# Mutations in a minibinder against a bacterial ATP-binding cassette domain-containing protein

The target was an ATP-binding cassette domain-containing protein from bacteria.

Target sequence: MGSTGPSRETASQIARRGLVLVPEGRQVFPELSVIDNLQLGAYARPSADLIEMTERLLDRFPQLKSRQNQRAGLLSGGEQQMLAIARGLIARPRVLLLDEPSLGLAPILLDGLYDLLAELREQGMTTLLVDQMAGLALSVADRAYLLQSGIVRHTGSASDLRADPALVRSYLGEHERAT

Starting binder sequence: MVALIPGPAPADPDDRREERESAAKAVEMIGEILGARILRESPPGEAARELAHLARSIDFFARYVDDYLRNR

Here is the predicted structure of the unmutated complex.
């Protein structure tokens, strides 16, 4: 489907170019089933292996698999977030953009999210991430820009940023221990 | 925070080019996302200054990401 916006590309046009956005707020279609939501991710890049990819993704996300015929609105927030990510992955992106994927997640779920992102990197995915959880994001990132009010306050390799004592005191240590 | 989590470089030059083009669009979208947040959340008198800073930061980040992926 072509663009409906003014001069910007639509989400489906962007996916055809190898970029997938997983937007803030999960944005599942709550009245559609879990499996329908998942397979809608392939709309811009149809594939003969859709059935195989669907099964592989459901096997990776067993809570989604067990509920695949249920309405997505009945999922927990964490399950909806995982569905939104899986929906992005079914389009087989070259680059994945995640917008605040940790927002509104209970702290117990954050390690699982960032473990998934590390797994995706090992499988060849290049990801761009916008997130407030700086310590966890630096555990998976190669380089980061820490912004405040549109201004880059710190930038560098993840290892340099984690090693900076002023940054650890200000941004990383308090957030990592907060929960 | 905005972070790059790069995968290994694709072997195929066309795949590497597609990756860089997709990443450039991702950075442009990050600018739009953060700009919309500034418009929603910042007082009107500060929003213009913050948007100007963001635009420069996004331009710098876009060049960095493209250079990194090209030279990885």

All structures and effects on binding described here were predicted by computer, not measured.

## Step 1: A23->D

Our model estimated that A23->D greatly diminished binding, so the starting design remained the parent sequence. A23, in the binder's first helix, only grazed target V95 and L128, and with aspartate there the binder could not be placed reliably. A carboxylate probably could not afford to shed its water beside those hydrophobic side chains.

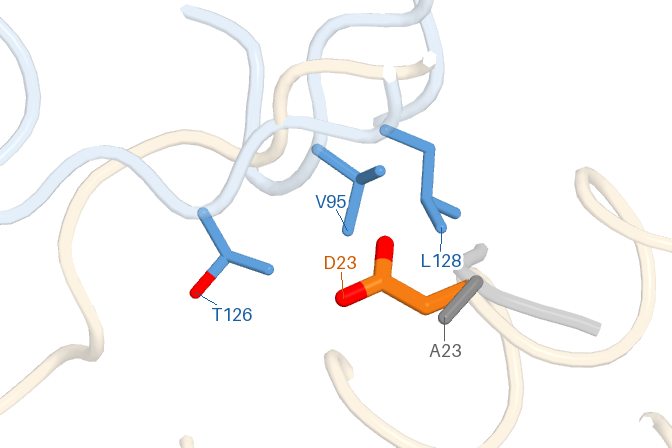
A23->D laid onto the parent's pose near target V95, T126 and L128, with the old side chain gray, the new one orange and target residues blue. Dashes in these pictures mark polar contacts in a single prediction; the description keeps to bonds found in a majority of the models.

## Step 2: I33->R

The I33->R variant's predicted affinity was far lower than the parent sequence's. I33, further along the first helix, rested against target D99. Arginine might look like a natural partner for that aspartate, but no dependable complex emerged. The site may have needed a compact nonpolar group and lacked room for a long, charged one.

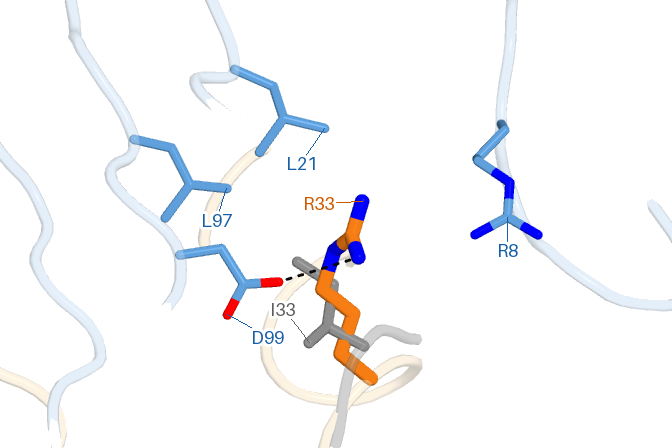
I33->R with target R8, L21, L97 and D99.

## Step 3: E19->V

For E19->V, the affinity prediction was a steep decline from the parent sequence. E19, in the first helix, lay against target R94 and hydrogen-bonded to target T126. Valine kept the R94 contact but had no polar group to offer T126, which suggested that the hydrogen bond mattered.

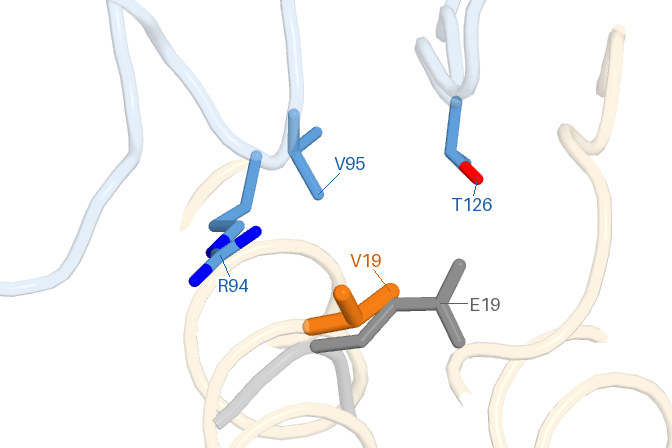
E19->V with target R94, V95 and T126.

## Step 4: L4->S

As for L4->S, it sharply weakened computed affinity. L4 sat in the binder's strand, pairing its backbone with target D142 and R143 while its side chain covered target L128. Serine kept the pairing but gave up L128, as did binder F61. Binder G7 also lost its backbone bond to target M125, and binder R37 its salt bridge to target E24. Strand pairing apparently needed hydrophobic support.

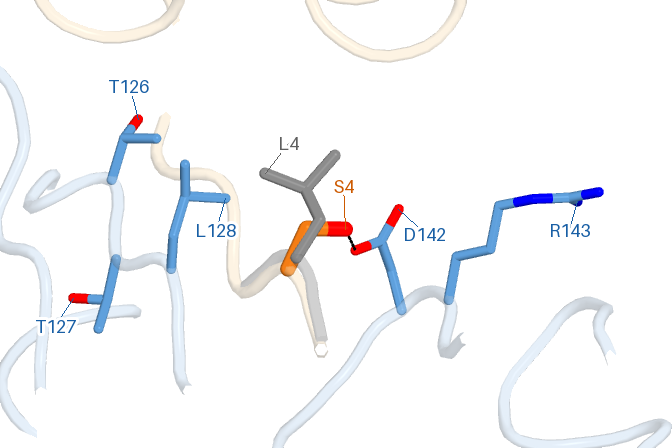
L4->S with target T126, T127, L128, D142 and R143.

## Step 5: E50->H

The model estimated that E50->H did not appreciably change binding, and it was not kept. Both side chains met target S149 from the binder's second helix, so the negative charge seemed dispensable. Elsewhere, binder F60 lost contact with target Y145 and binder Y64 its hydrogen bond to target R143, at no evident net cost.

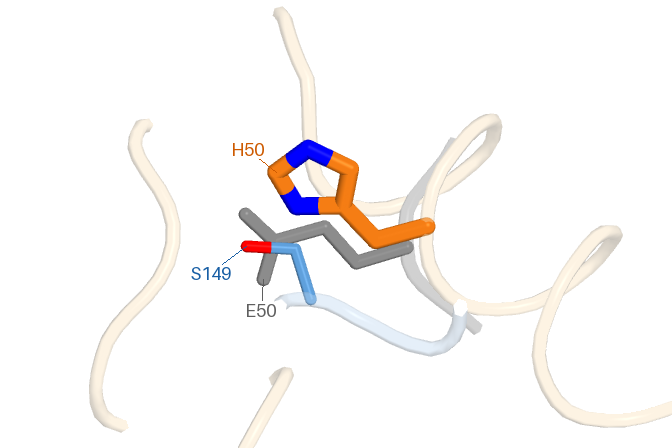
E50->H beside target S149.

## Step 6: K25->L

The K25->L variant's modelled affinity was higher, and it became the parent sequence. K25, in the first helix, touched target L19 but held its positive charge close to target R17. Leucine kept L19 and also packed against target P6 and R17, plausibly replacing repulsion with nonpolar contact. Neighboring contacts shifted as well: binder M29 gained target L19, for example, while binder A26 lost target L97.

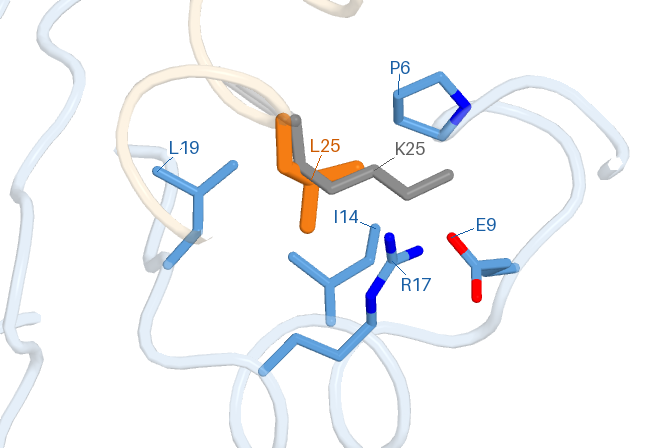
K25->L with target P6, E9, I14, R17 and L19.

## Step 7: A26->I

The prediction for A26->I was a large drop in affinity from the new parent sequence. A26 pressed its methyl group against target L19 from the first helix, and the isoleucine variant had no convincing bound arrangement. The helix probably lay too close to the target here to admit a larger, branched side chain.

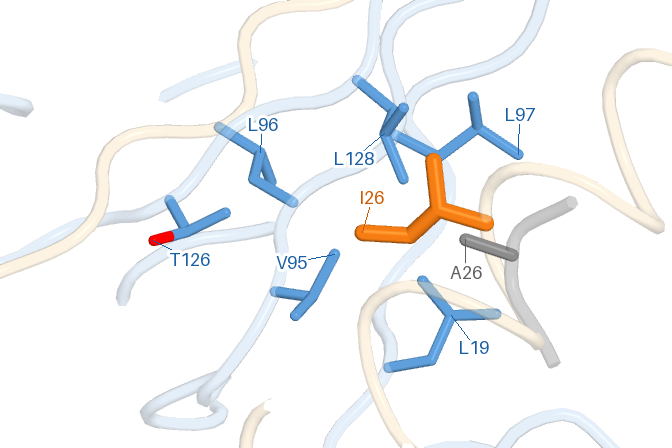
A26->I laid onto the parent's pose, with target L19, V95, L97 and L128.

## Step 8: I5->E

I5->E was predicted to weaken affinity severely. From the binder's strand, I5 nestled among target L117, R121, T127, V140 and A141. Glutamate gained a salt bridge to R121 and a hydrogen bond to the backbone of target D142, but lost L117 and V140, and the bond between binder G7 and target M125 disappeared. The new polar contacts seemingly could not repay the cost of putting a charge in a largely hydrophobic pocket.

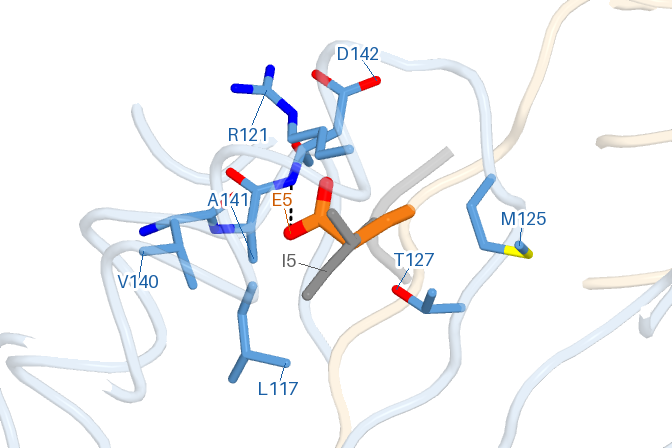
I5->E with target L117, R121, T127, V140, A141 and D142.

## Step 9: E32->D

By our model's estimate, E32->D left binding about the same, and the parent sequence stood. E32, in the first helix, touched target P6 and hydrogen-bonded to both the backbone and side chain of target S7. The shorter aspartate lost P6 and the backbone bond but lay against S7 and still bonded to its hydroxyl, which appeared to serve equally well.

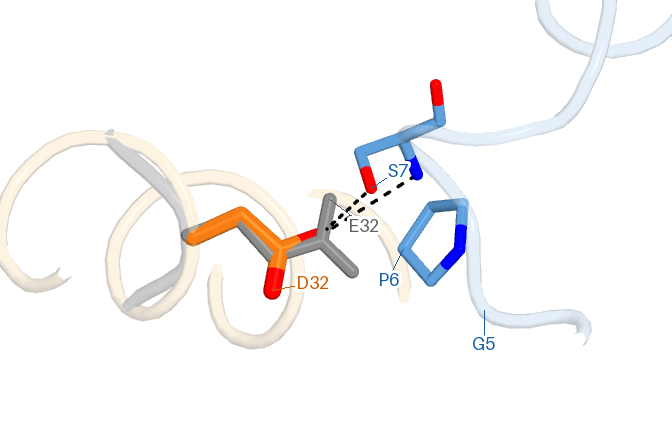
E32->D with target G5, P6 and S7.

## Step 10: F61->I

The F61->I variant's expected affinity exceeded that of the parent sequence, so the mutation was carried forward with K25->L. F61, in the second helix, contacted target L128 and Y145, whereas isoleucine contacted Y145 and V152. Binder F60 also reached V152, and binder V65 reached Y145, although some contacts were lost, including that of binder I30 with target L128. The smaller side chain may have let this helix settle more snugly against the target's strands.

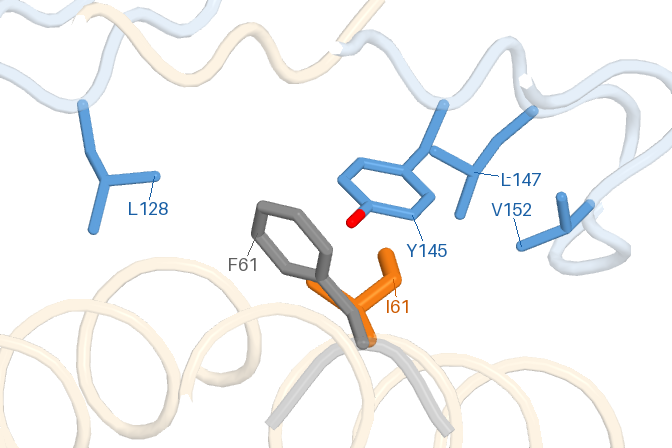
F61->I with target L128, Y145, L147 and V152.

## Step 11: Y64->M

For Y64->M, computed affinity showed no real departure from the parent sequence, and tyrosine stayed. Y64, in the second helix, leaned on target Y145, and methionine did likewise. Neither the ring nor its hydroxyl seemed necessary for that contact.

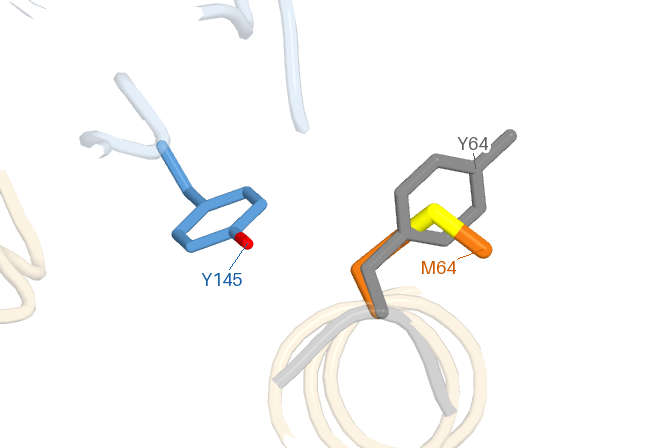
Y64->M beside target Y145.

## Step 12: A3->T

As for A3->T, it left predicted affinity essentially as it was and was not adopted. Both residues paired with the backbone of target L129 from the binder's strand. Threonine traded alanine's packing against L129 for contacts with target A141 and A144, apparently an even exchange.

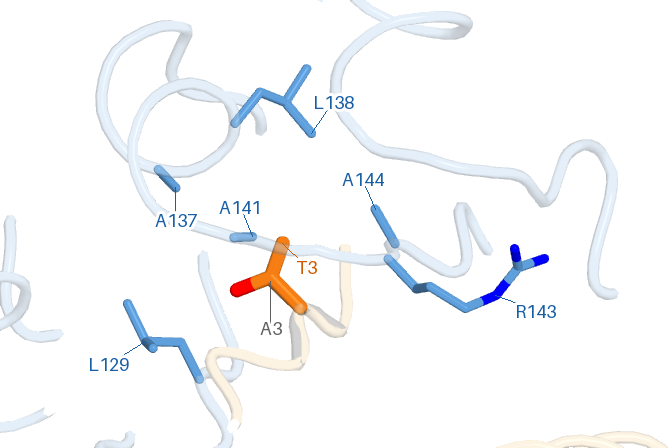
A3->T with target L129, A137, L138, A141 and A144.

## Step 13: Y64->R

Our model estimated that Y64->R made little difference to binding, so the parent sequence was retained. Arginine preserved the contact with target Y145 while bringing a positive charge near target R143. Its aliphatic stem presumably did the job of tyrosine or methionine, though the contacts did not explain why the like charges were tolerated.

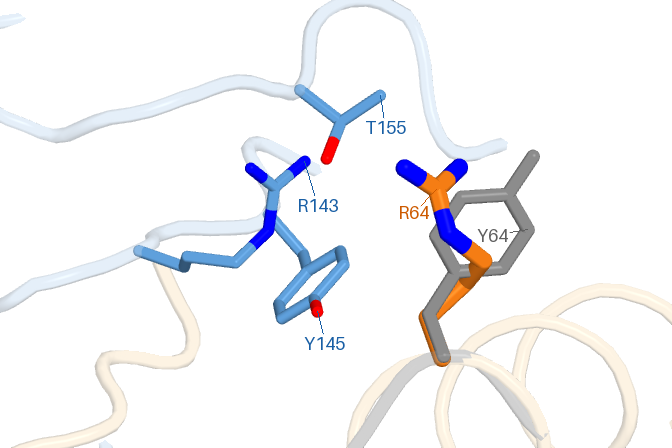
Y64->R with target R143, Y145 and T155.

## Step 14: R37->L

The R37->L variant's modelled affinity fell far below the parent sequence's. R37, in the first helix, formed salt bridges with target D99 and E100, whereas leucine made no persistent contact with the target. Several contacts shifted elsewhere, but leaving that acidic pair without a partner was the likeliest cause.

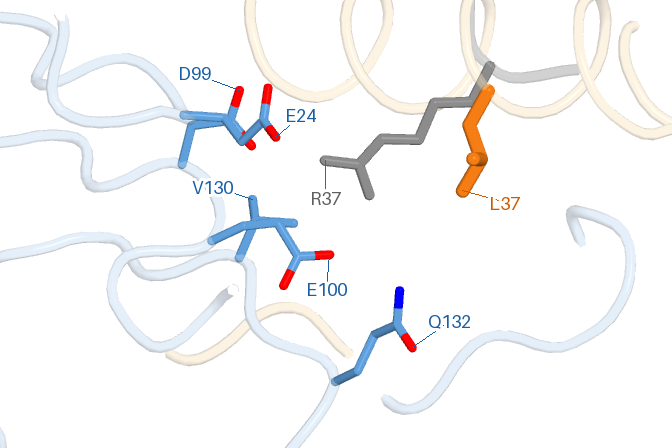
R37->L with target E24, D99, E100, V130 and Q132.

## Step 15: S22->L

The affinity prediction for S22->L was about level with the parent sequence, and serine was kept. S22, in the first helix, hydrogen-bonded to the backbone of target R17 and touched target G18 and V95. Leucine lost the bond but spread across target R17, G18, L19, R94 and V95. Binder E18 and E21 gained salt bridges to R17, while binder L25 lost R17 and binder M29 and E32 lost target P6. The gains and losses seemed to cancel.

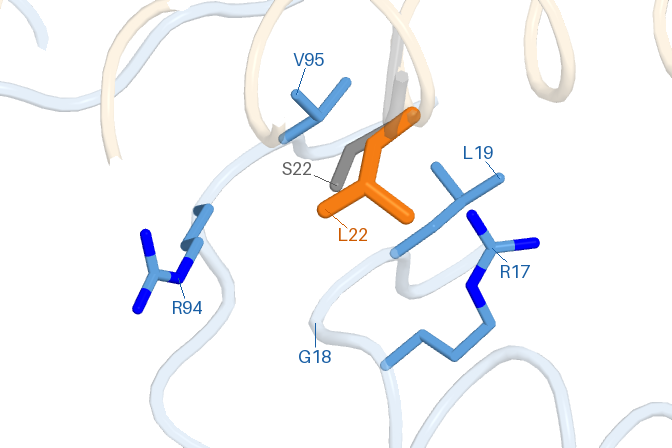
S22->L with target R17, G18, L19, R94 and V95.

## The final design: K25->L/F61->I

The best design of the series was K25->L/F61->I, which was predicted to bind far better than the starting sequence and gave a confidently modelled interface.

Final binder sequence: MVALIPGPAPADPDDRREERESAALAVEMIGEILGARILRESPPGEAARELAHLARSIDFIARYVDDYLRNR

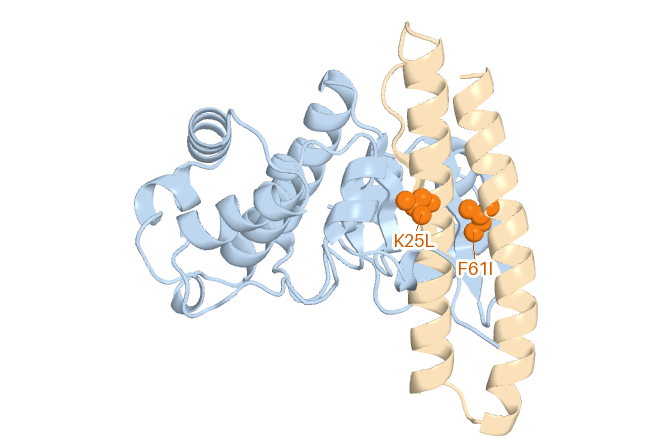
The whole final complex, with the target pale blue, the binder pale orange and the K25->L/F61->I side chains as orange spheres.

## What this target wants from a binder

The predictions favored a binder strand, residues 1 to 5, paired through its backbone with the target's strands and anchored by hydrophobic side chains: L4 on target L128, and I5 in the pocket lined by target L117 and V140. Serine at 4 or glutamate at 5 was costly even though each kept its own backbone pairing.

Along the binder's first helix, they favored a hydrogen-bonding glutamate at 19 for target T126, small alanines at 23 and 26, leucine over lysine at 25 beside target R17, nonpolar isoleucine at 33, and arginine at 37 facing target D99 and E100. On the second helix, isoleucine was preferred to phenylalanine at 61, against target Y145 and V152. Binder positions 3, 22, 32, 50 and 64 tolerated the replacements tried.

The predictions argued against adding charge at binder positions 5, 23 or 33, adding bulk at 26, and replacing the polar side chains at 19 and 37 with hydrophobic ones.